Side-chain changes in a minibinder modelled against the toxin RelE

The starting design was a helical minibinder of 82 residues that lay against the addiction module toxin RelE, mainly through its fourth helix and the preceding loop. All structures were computed, and every statement about binding is a prediction drawn from a modelled interface rather than a measurement.

Target sequence: MTFNIDFDERAFKEWKNLDKTIRDQFKKKLRKLQHNPYTGATRLHGDLAGCFKIKLRASGFRLIYKVIDEEIVIWGIAVGKRERSNVYNIASERMR

Starting binder sequence: MSEIDRRFNELKERVEKDLSLIPEYSSLSRERGEYYAENGSDNGIREYVDRNYADYDEDDKKFIFRILLTRAYRRFIRRIRQ

This is the structural model for those sequences.
């Protein structure tokens, strides 16, 4: 079973505005998650309890997502950096 | 059929295969076909991607196409559940 990918519309805009190298790195990690969305996943807490992240170590970019099991979808909530865009705060606002 | 058309058809089949695991999807196949014919065929999504993401490479276009197609089918499933 392979999970499909969708995004919050604002997160999709953030993702498409990334440099190609960063998009390629996220796509590689997302393809792995599509087969096993919970195995090795990094769980978030607090305002983002029930959400997860993909972190690109070298670039500092993060993708915040949730898994919608009943739709078999990985749903992207926000894409950005911790510092300048404060991607965690942005994702928290979208979850409210 | 062109090579690009074949690749997009393969992506459509993958999305539909995964959606077939949803019980409501398989039991409402007629309604699904009618909705998709009226509201968002894969031809319309392909044209949208070609028009709006022309400067993206093929891999990005396929990724975007799969997302938009997934979104179209999710809207269909939600509509049926109402």
């Amino acid at each position: 079973m392979t999970f499909n990918i969708d995004f919050d519309e604002r997160a999709f805009k953030e993702w498409k505005n990334l440099d190609k190298t960063i998009r390629d790195q996220f796509k590689k990690k997302l393809r792995k998650l599509q087969h096993n969305p919970y195995t090795g996943a990094t769980r978030l807490h607090g305002d983002l309890a029930g959400c997860f992240k993909i972190k690109l170590r070298a670039s500092g970019f993060r993708l915040i997502y949730k898994v919608i099991d009943e739709e078999i979808v990985i749903w992207g909530i926000a894409v950005g950096k911790r510092e300048r865009s404060n991607v965690y705060n942005i994702a928290s606002e979208r979850m409210r | 059929m062109s090579e690009i058309d074949r690749r997009f058809n393969e992506l459509k089949e993958r999305v539909e295969k995964d959606l077939s695991l949803i019980p409501e999807y398989s039991s409402l196949s007629r309604e699904r076909g009618e909705y998709y014919a009226e509201n968002g065929s894969d031809n319309g999504i392909r044209e949208y991607v070609d028009r709006n993401y022309a400067d993206y490479d093929e891999d990005d276009k396929k990724f975007i196409f799969r997302i938009l197609l997934t979104r179209a089918y999710r809207r269909f499933i939600r509509r049926i559940r109402q």

In the middle of helix 4, binder Phe63, Ile64 and Ile67 covered a hydrophobic patch formed by target Ile5, Phe7, Phe12 and Trp15. On one side, binder Asp57, Asp59 and Asp60 faced the target's basic Lys20, Arg23, Lys27 and Arg31. On the other, binder Arg71, Arg74 and Arg78 met its acidic Asp6 and Glu71. Each mutant was made from the best design so far, the incumbent, and replaced it only by ranking higher.

The I22Y mutant ranked far lower than the starting design. Binder Ile22, in helix 2, had no steady contact with the target, yet with tyrosine there the complex could not be modelled with confidence. The original contacts did not explain this loss.

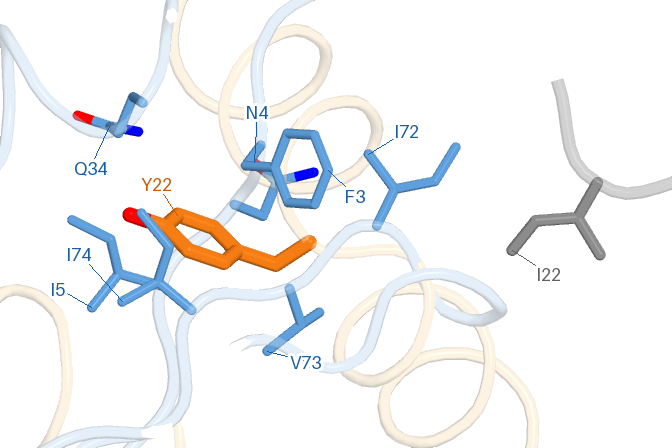
I22Y laid onto the earlier pose near target Phe3, Asn4 and Ile72, with the old side chain gray, the new one orange and target residues blue. Here and below, any dashes link polar atoms that lie close in one sampled model; the text counts only contacts that most of the models share.

D55G/Y56L/D57S/R66K was predicted to bind far worse and gave no reliable pose. In the binder's loop, Tyr56 had hydrogen-bonded to the backbone of target Lys16 and rested against target Arg23, while Asp57 had formed a salt bridge with target Lys20. Losing the ring and the charge may have loosened this edge, although the other two changes, at positions without steady contact, could also have contributed.

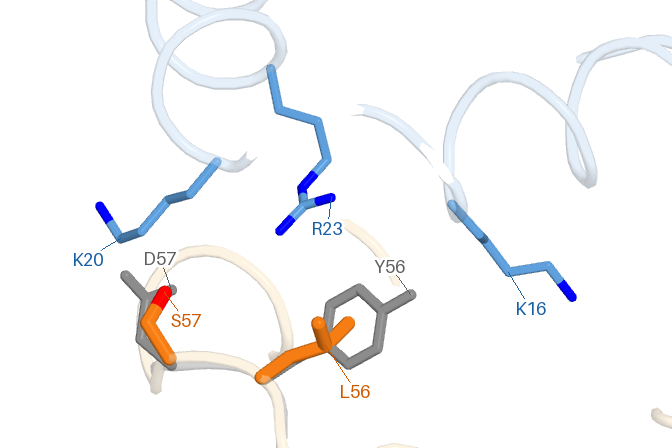
Y56L and D57S beside target Lys16, Lys20 and Arg23.

D18H/L21D/D59E was predicted to impair binding. Binder positions 18 and 21 made no lasting contact before or after. At the start of helix 4, Asp59 had formed salt bridges with target Lys27 and Arg31, whereas the longer glutamate only grazed Lys27. Keeping the charge thus did not preserve the pairing in this mutant.

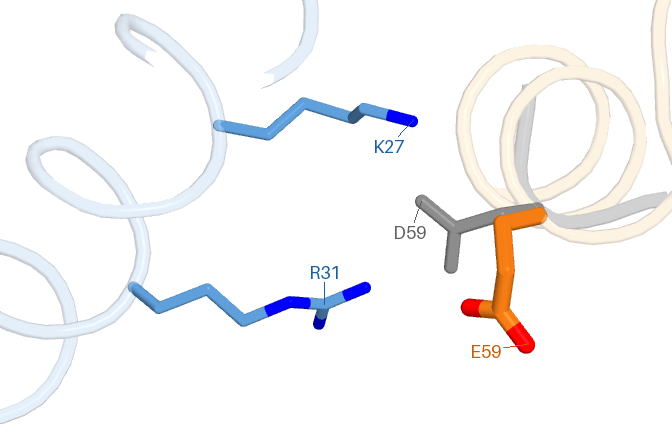
D59E with target Lys27 and Arg31.

With D60K, the design ranked far lower and had no dependable placement on the target. Binder Asp60, in helix 4, had paired with both Arg23 and Lys27 of the target. Lysine probably turned that attraction into repulsion, outweighing any benefit from the nearby target Asp24.

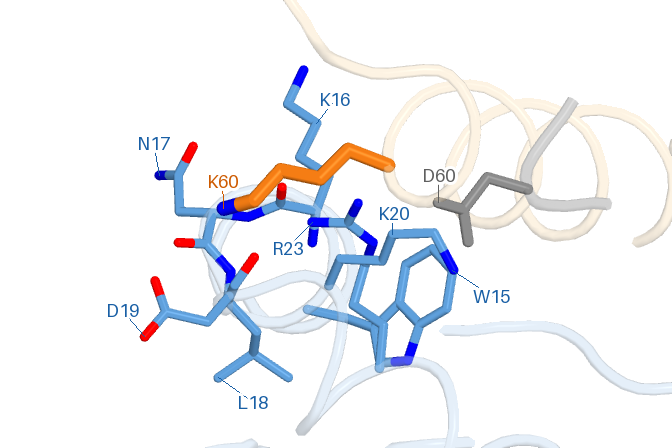
D60K overlaid on the earlier pose, near target Trp15, Lys20 and Arg23.

The single change D57Y was predicted to impair binding greatly. It removed the loop's salt bridge with target Lys20, and no convincing complex emerged. A bulky ring may fit poorly at this polar edge, so the lost charge need not have been the whole cause.

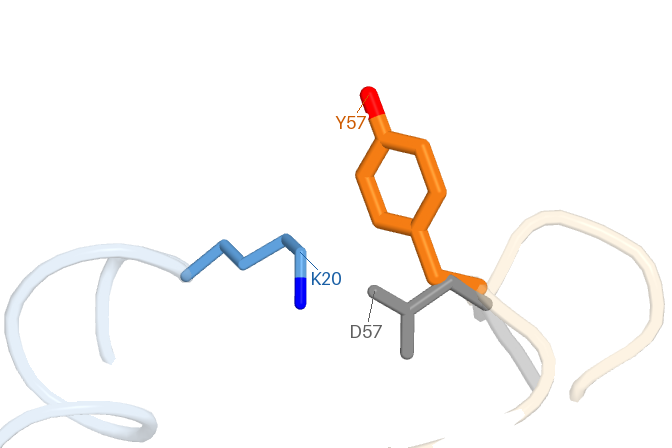
D57Y next to target Lys20.

D18N/D60N/I67K/R71I ranked far below the incumbent, with its pose left uncertain. The changes neutralized binder Asp60, put a charge where Ile67 had covered target Ile5, Phe7 and Phe12, and removed the bonds from Arg71 to target Asp6 and the Phe7 backbone. Any of these could have been costly.

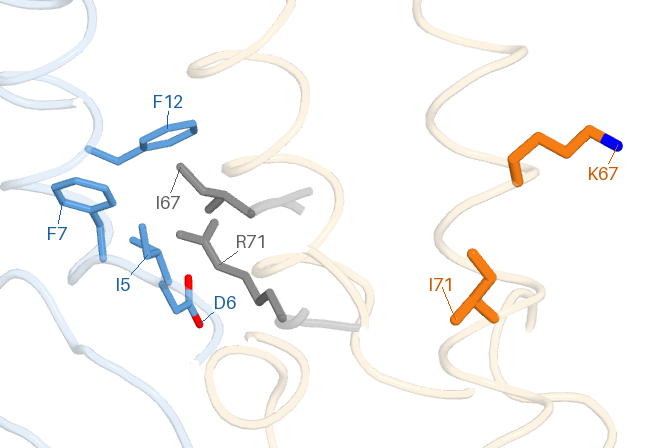
I67K and R71I superimposed on the earlier pose, with target Ile5, Asp6, Phe7 and Phe12.

S26A was predicted to improve binding and became the incumbent. Binder Ser26, in helix 2, had made no steady contact, but alanine settled against target Ile72. Binder Pro23 also reached Ile72, and binder Arg30 reached target Thr2. A small nonpolar side chain appeared to let helix 2 lie against the target as a second contact surface.

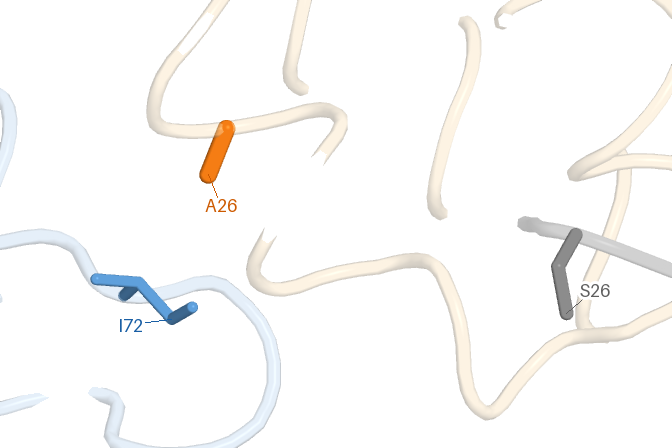
S26A and target Ile72, with the old binder laid onto the new pose.

S29V/Y56F/L69H ranked about level with the incumbent and was not retained. Binder Phe56 still lay against target Lys16 and Arg23, though it lacked the tyrosine's hydrogen bond, which suggested that the hydroxyl was dispensable. Binder positions 29 and 69 stayed out of contact, and Ala26 gained a backbone hydrogen bond to target Asn4.

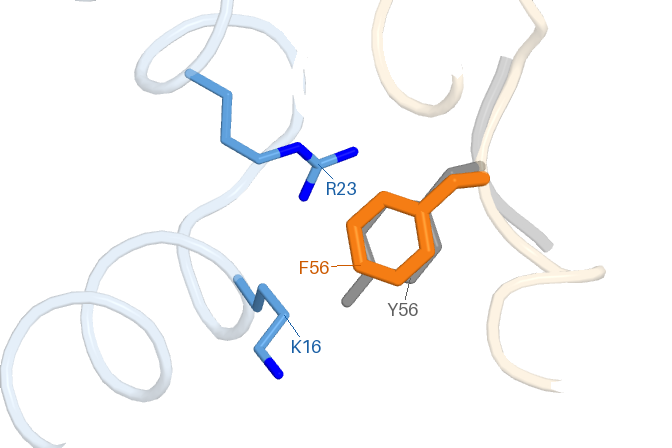
Y56F alongside target Lys16 and Arg23.

I22W/I64F/Y73H was predicted to bind worse. Binder Ile22 had only brushed the target, whereas tryptophan lay along target Glu70, Glu71 and Ile72 and bonded to the Glu70 backbone. In helix 4, Phe64 kept target Phe12 but exchanged Trp15 for Lys16, and His73 lost the tyrosine's hydrogen bond to the backbone of target Glu71. These losses may have outweighed the added contact.

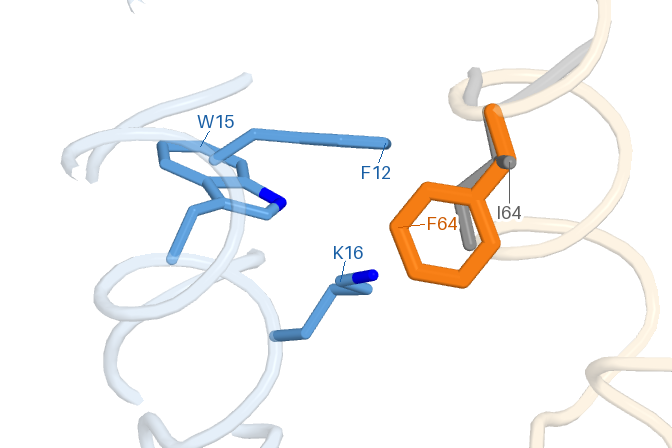
I64F among target Phe12, Trp15 and Lys16.

For I22M/R30I/F63D/R78L, predicted binding was far worse and no pose could be trusted. Binder Phe63 had nestled among target Ile5, Phe7, Trp15, Lys27 and Leu30, a largely nonpolar site where burying aspartate should be expensive. The mutant also gave up the hydrogen bond from Arg30 to the target Thr2 backbone and the salt bridge from Arg78 to target Glu71, so the cause was not isolated.

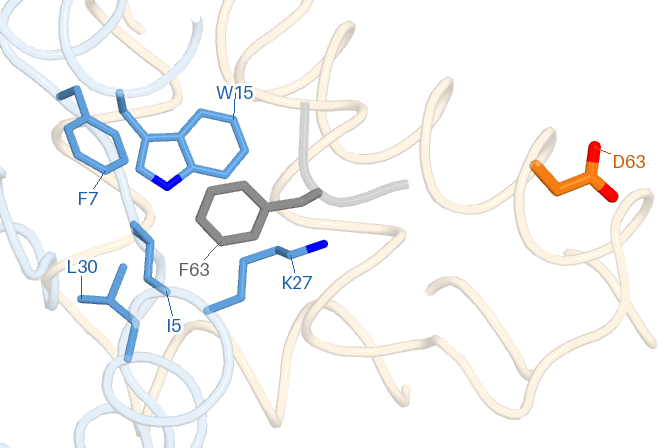
F63D placed on the earlier pose among target Ile5, Phe7, Trp15, Lys27 and Leu30.

I22N ranked far lower and yielded no reliable complex. The light contact of binder Ile22 with target Glu70 and Ile72 hardly accounted for this. Taken with I22Y, the result hinted that isoleucine helped position helix 2 in a way that neither polar replacement could.

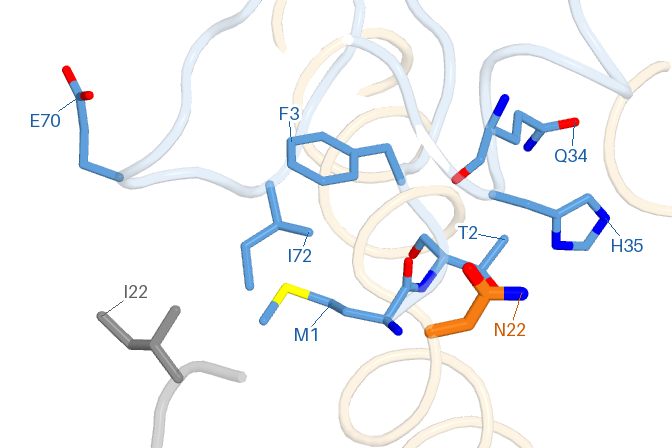
I22N laid onto the earlier pose near target Phe3, Glu70 and Ile72.

D57W/D60Y/R74N was predicted to impair binding severely, and its placement was unresolved. Aromatic rings replaced the aspartates paired with target Lys20, Arg23 and Lys27, while asparagine replaced the arginine paired with target Asp6 and Glu71. Both charged flanks were probably weakened at once.

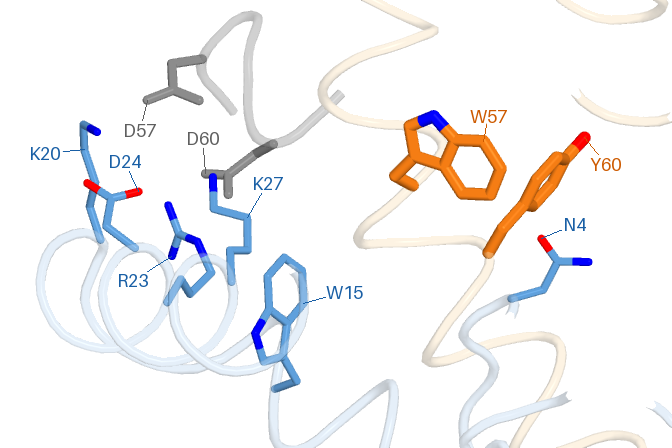
D60Y and D57W overlaid on the earlier pose, with target Lys20, Arg23, Asp24 and Lys27.

The F63Q/T70E/R78N mutant ranked far lower, without a credible pose. Glutamine brought a polar group to the hydrophobic site of binder Phe63, glutamate added charge where Thr70 had touched target Asn4 and Ile5, and Asn78 could not form a salt bridge with target Glu71. The result was consistent with a need for a nonpolar residue at binder position 63, but did not test it alone.

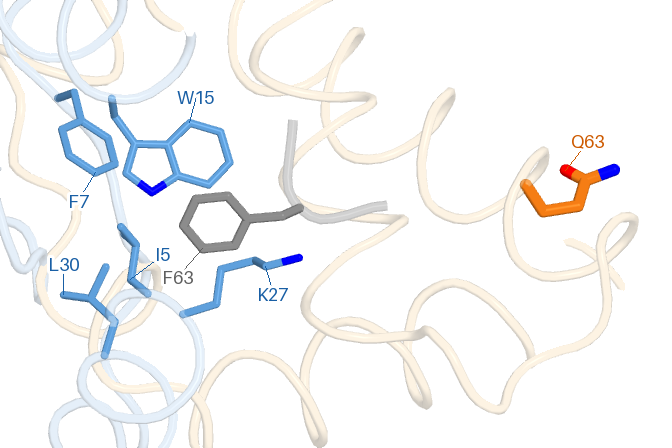
F63Q superimposed on the earlier pose, with target Ile5, Phe7, Trp15, Lys27 and Leu30.

E47A/Y56F/L69H was predicted to bind better, and all three changes were carried forward. Binder Phe56 again kept the ring's contacts with target Lys16 and Arg23 without the hydrogen bond, and binder Arg30 gained contact with target Asn4. The earlier level-ranking mutant had S29V in place of E47A, which pointed toward a role for Ala47 in helix 3. That residue had no steady target contact, however, so any effect was presumably indirect.

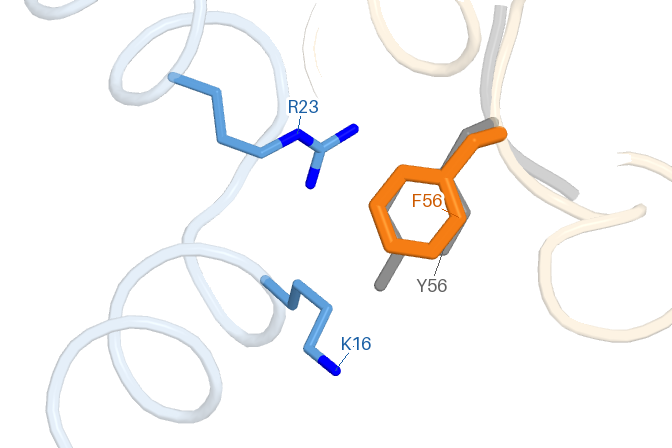
Y56F with target Lys16 and Arg23.

A26M/R30M/D57E/R74K ranked far lower than the new incumbent. All four positions kept their target partners, but elsewhere binder Ile67 and Thr70 lost contact with target Ile5, and binder Tyr73 lost its bond to the backbone of target Glu71. One possibility was that the larger Met26, against target Ile72, displaced the binder enough to disturb helix 4.

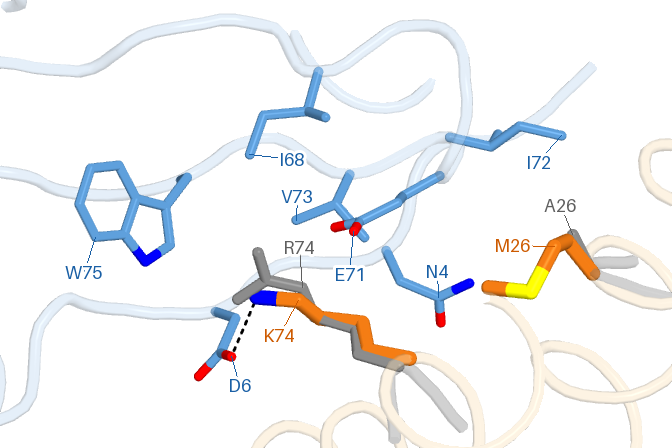
R74K and A26M near target Asp6, Glu71, Ile72 and Val73.

I22F/R30M/D57E was predicted to bind worse. Binder Phe22 made fuller contact than isoleucine, resting on target Glu71 and Ile72, while Met30 kept target Thr2 but lost Asn4, and Glu57 preserved the salt bridge with target Lys20. R30M and D57E were shared with the preceding mutant, making either a possible liability, though the contacts gave no clear cause.

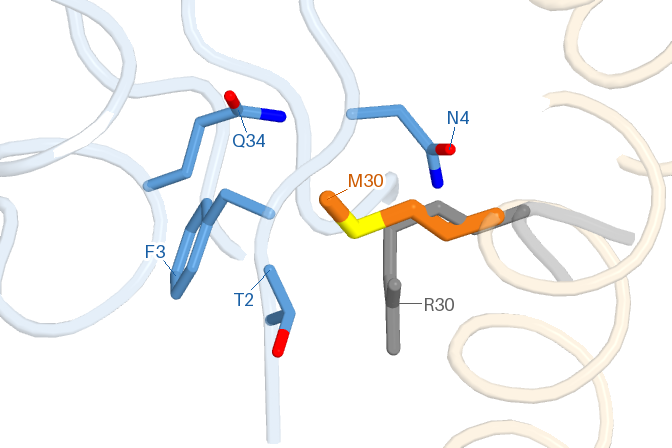
R30M beside target Thr2, Phe3, Asn4 and Gln34.

S29V/D42K/F65V/R71K ranked higher and took over as the incumbent. Only position 71, in helix 4, touched the target steadily. Lysine kept the arginine's salt bridges with target Asp6 and Glu9 and its hydrogen bond to the Phe7 backbone, and added contact with target Phe12. Hydrogen bonds also appeared from the binder's Ala26 backbone to target Asn4 and from binder Thr70 to the target Ile5 backbone. The slimmer lysine may have allowed a closer fit, but the other three changes could share the credit.

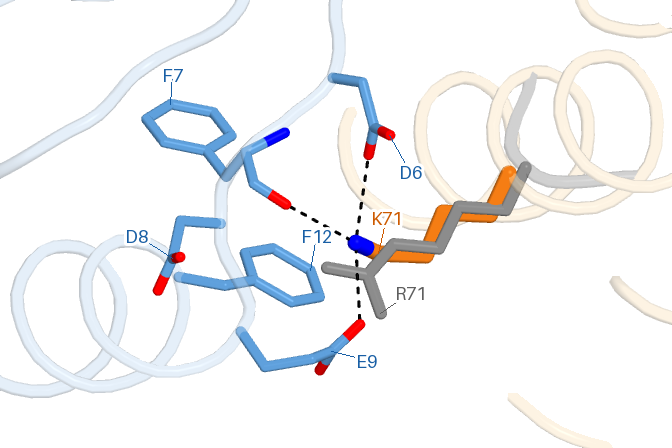
R71K with target Asp6, Phe7, Glu9 and Phe12.

R30Y/D57Q/I64F/I67T left predicted binding essentially unchanged, and the incumbent stayed. Binder Tyr30 added a hydrogen bond to target Arg31. Gln57 touched target Lys20 without a salt bridge, while binder Asp59 and Asp60 took up that pairing. At the hydrophobic patch, Phe64 traded target Trp15 for Lys16, and Thr67 kept target Phe7 and Phe12 but lost Ile5. Gains and losses may have cancelled.

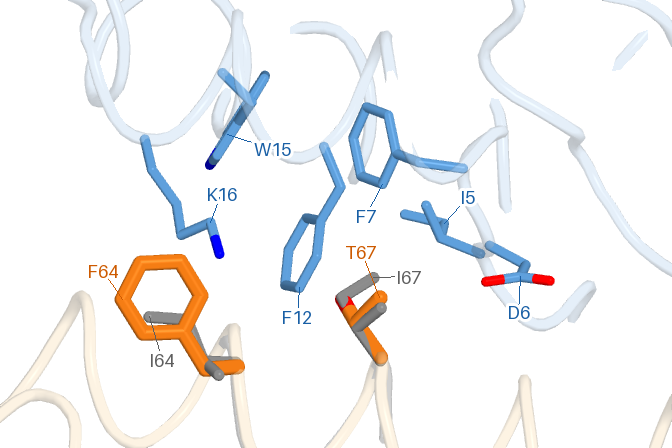
I67T and I64F near target Ile5, Phe7, Phe12, Trp15 and Lys16.

A26S/V29M/R30K/K71R was predicted to bind far worse. Binder Ser26 still touched target Ile72 and hydrogen-bonded to Asn4, and Met29 made no steady contact. However, binder Lys30 lost target Asn4 and binder Arg71 lost target Phe12, while binder Phe63 and Ile64 parted from target Leu30 and Trp15, respectively. The drop fitted a preference for Ala26 and Lys71, without separating their effects from those of the other changes.

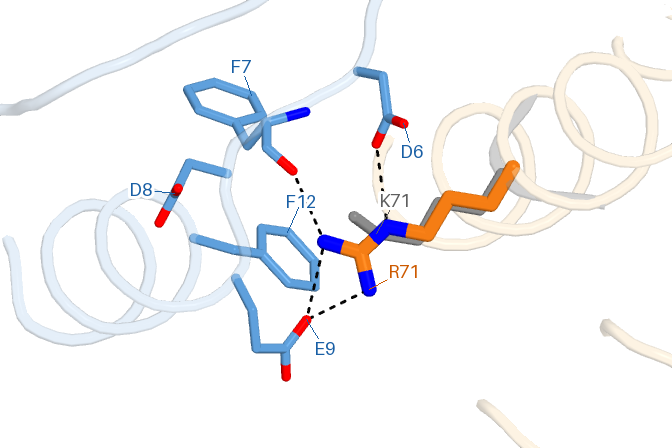
K71R beside target Asp6, Phe7, Glu9 and Phe12.

The best design overall carried S26A/S29V/D42K/E47A/Y56F/F65V/L69H/R71K. It ranked far higher than the starting design, and its interface was predicted with confidence.

Final binder sequence: MSEIDRRFNELKERVEKDLSLIPEYASLVRERGEYYAENGSKNGIRAYVDRNYADFDEDDKKFIVRILHTKAYRRFIRRIRQ

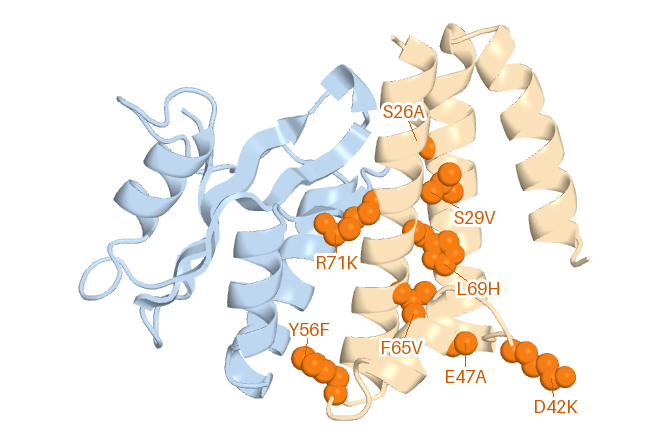
The whole final complex, with the target pale blue, the binder pale orange and side chains that differ from the start as orange spheres.

Against RelE, the predictions favored a helix with a hydrophobic center and oppositely charged flanks. Binder Phe63, Ile64 and Ile67 covered target Ile5, Phe7, Phe12 and Trp15. Position 63 appeared to need a large nonpolar side chain, whereas 64 and 67 accepted phenylalanine and threonine in one combination. Toward target Lys20, Arg23 and Lys27, the favored residues were aspartates at binder positions 57, 59 and 60, although glutamine was tolerated at 57 in that same combination. An aromatic ring at binder position 56 suited target Lys16 and Arg23. Toward target Asp6, Glu9 and Glu71, the preference was for basic side chains, with lysine at binder position 71 and arginines at 74 and 78.

On binder helix 2, the predictions favored keeping Ile22, with a small alanine at 26 against target Ile72 and a side chain at 30 that reached both Thr2 and Asn4 of the target. They disfavored a positive charge at binder position 60, aromatic bulk at 57, and combinations placing a polar residue at 63 or a charge at 67. Extra contact at the rim, such as that from larger rings at binder position 22, did not ensure better predicted binding.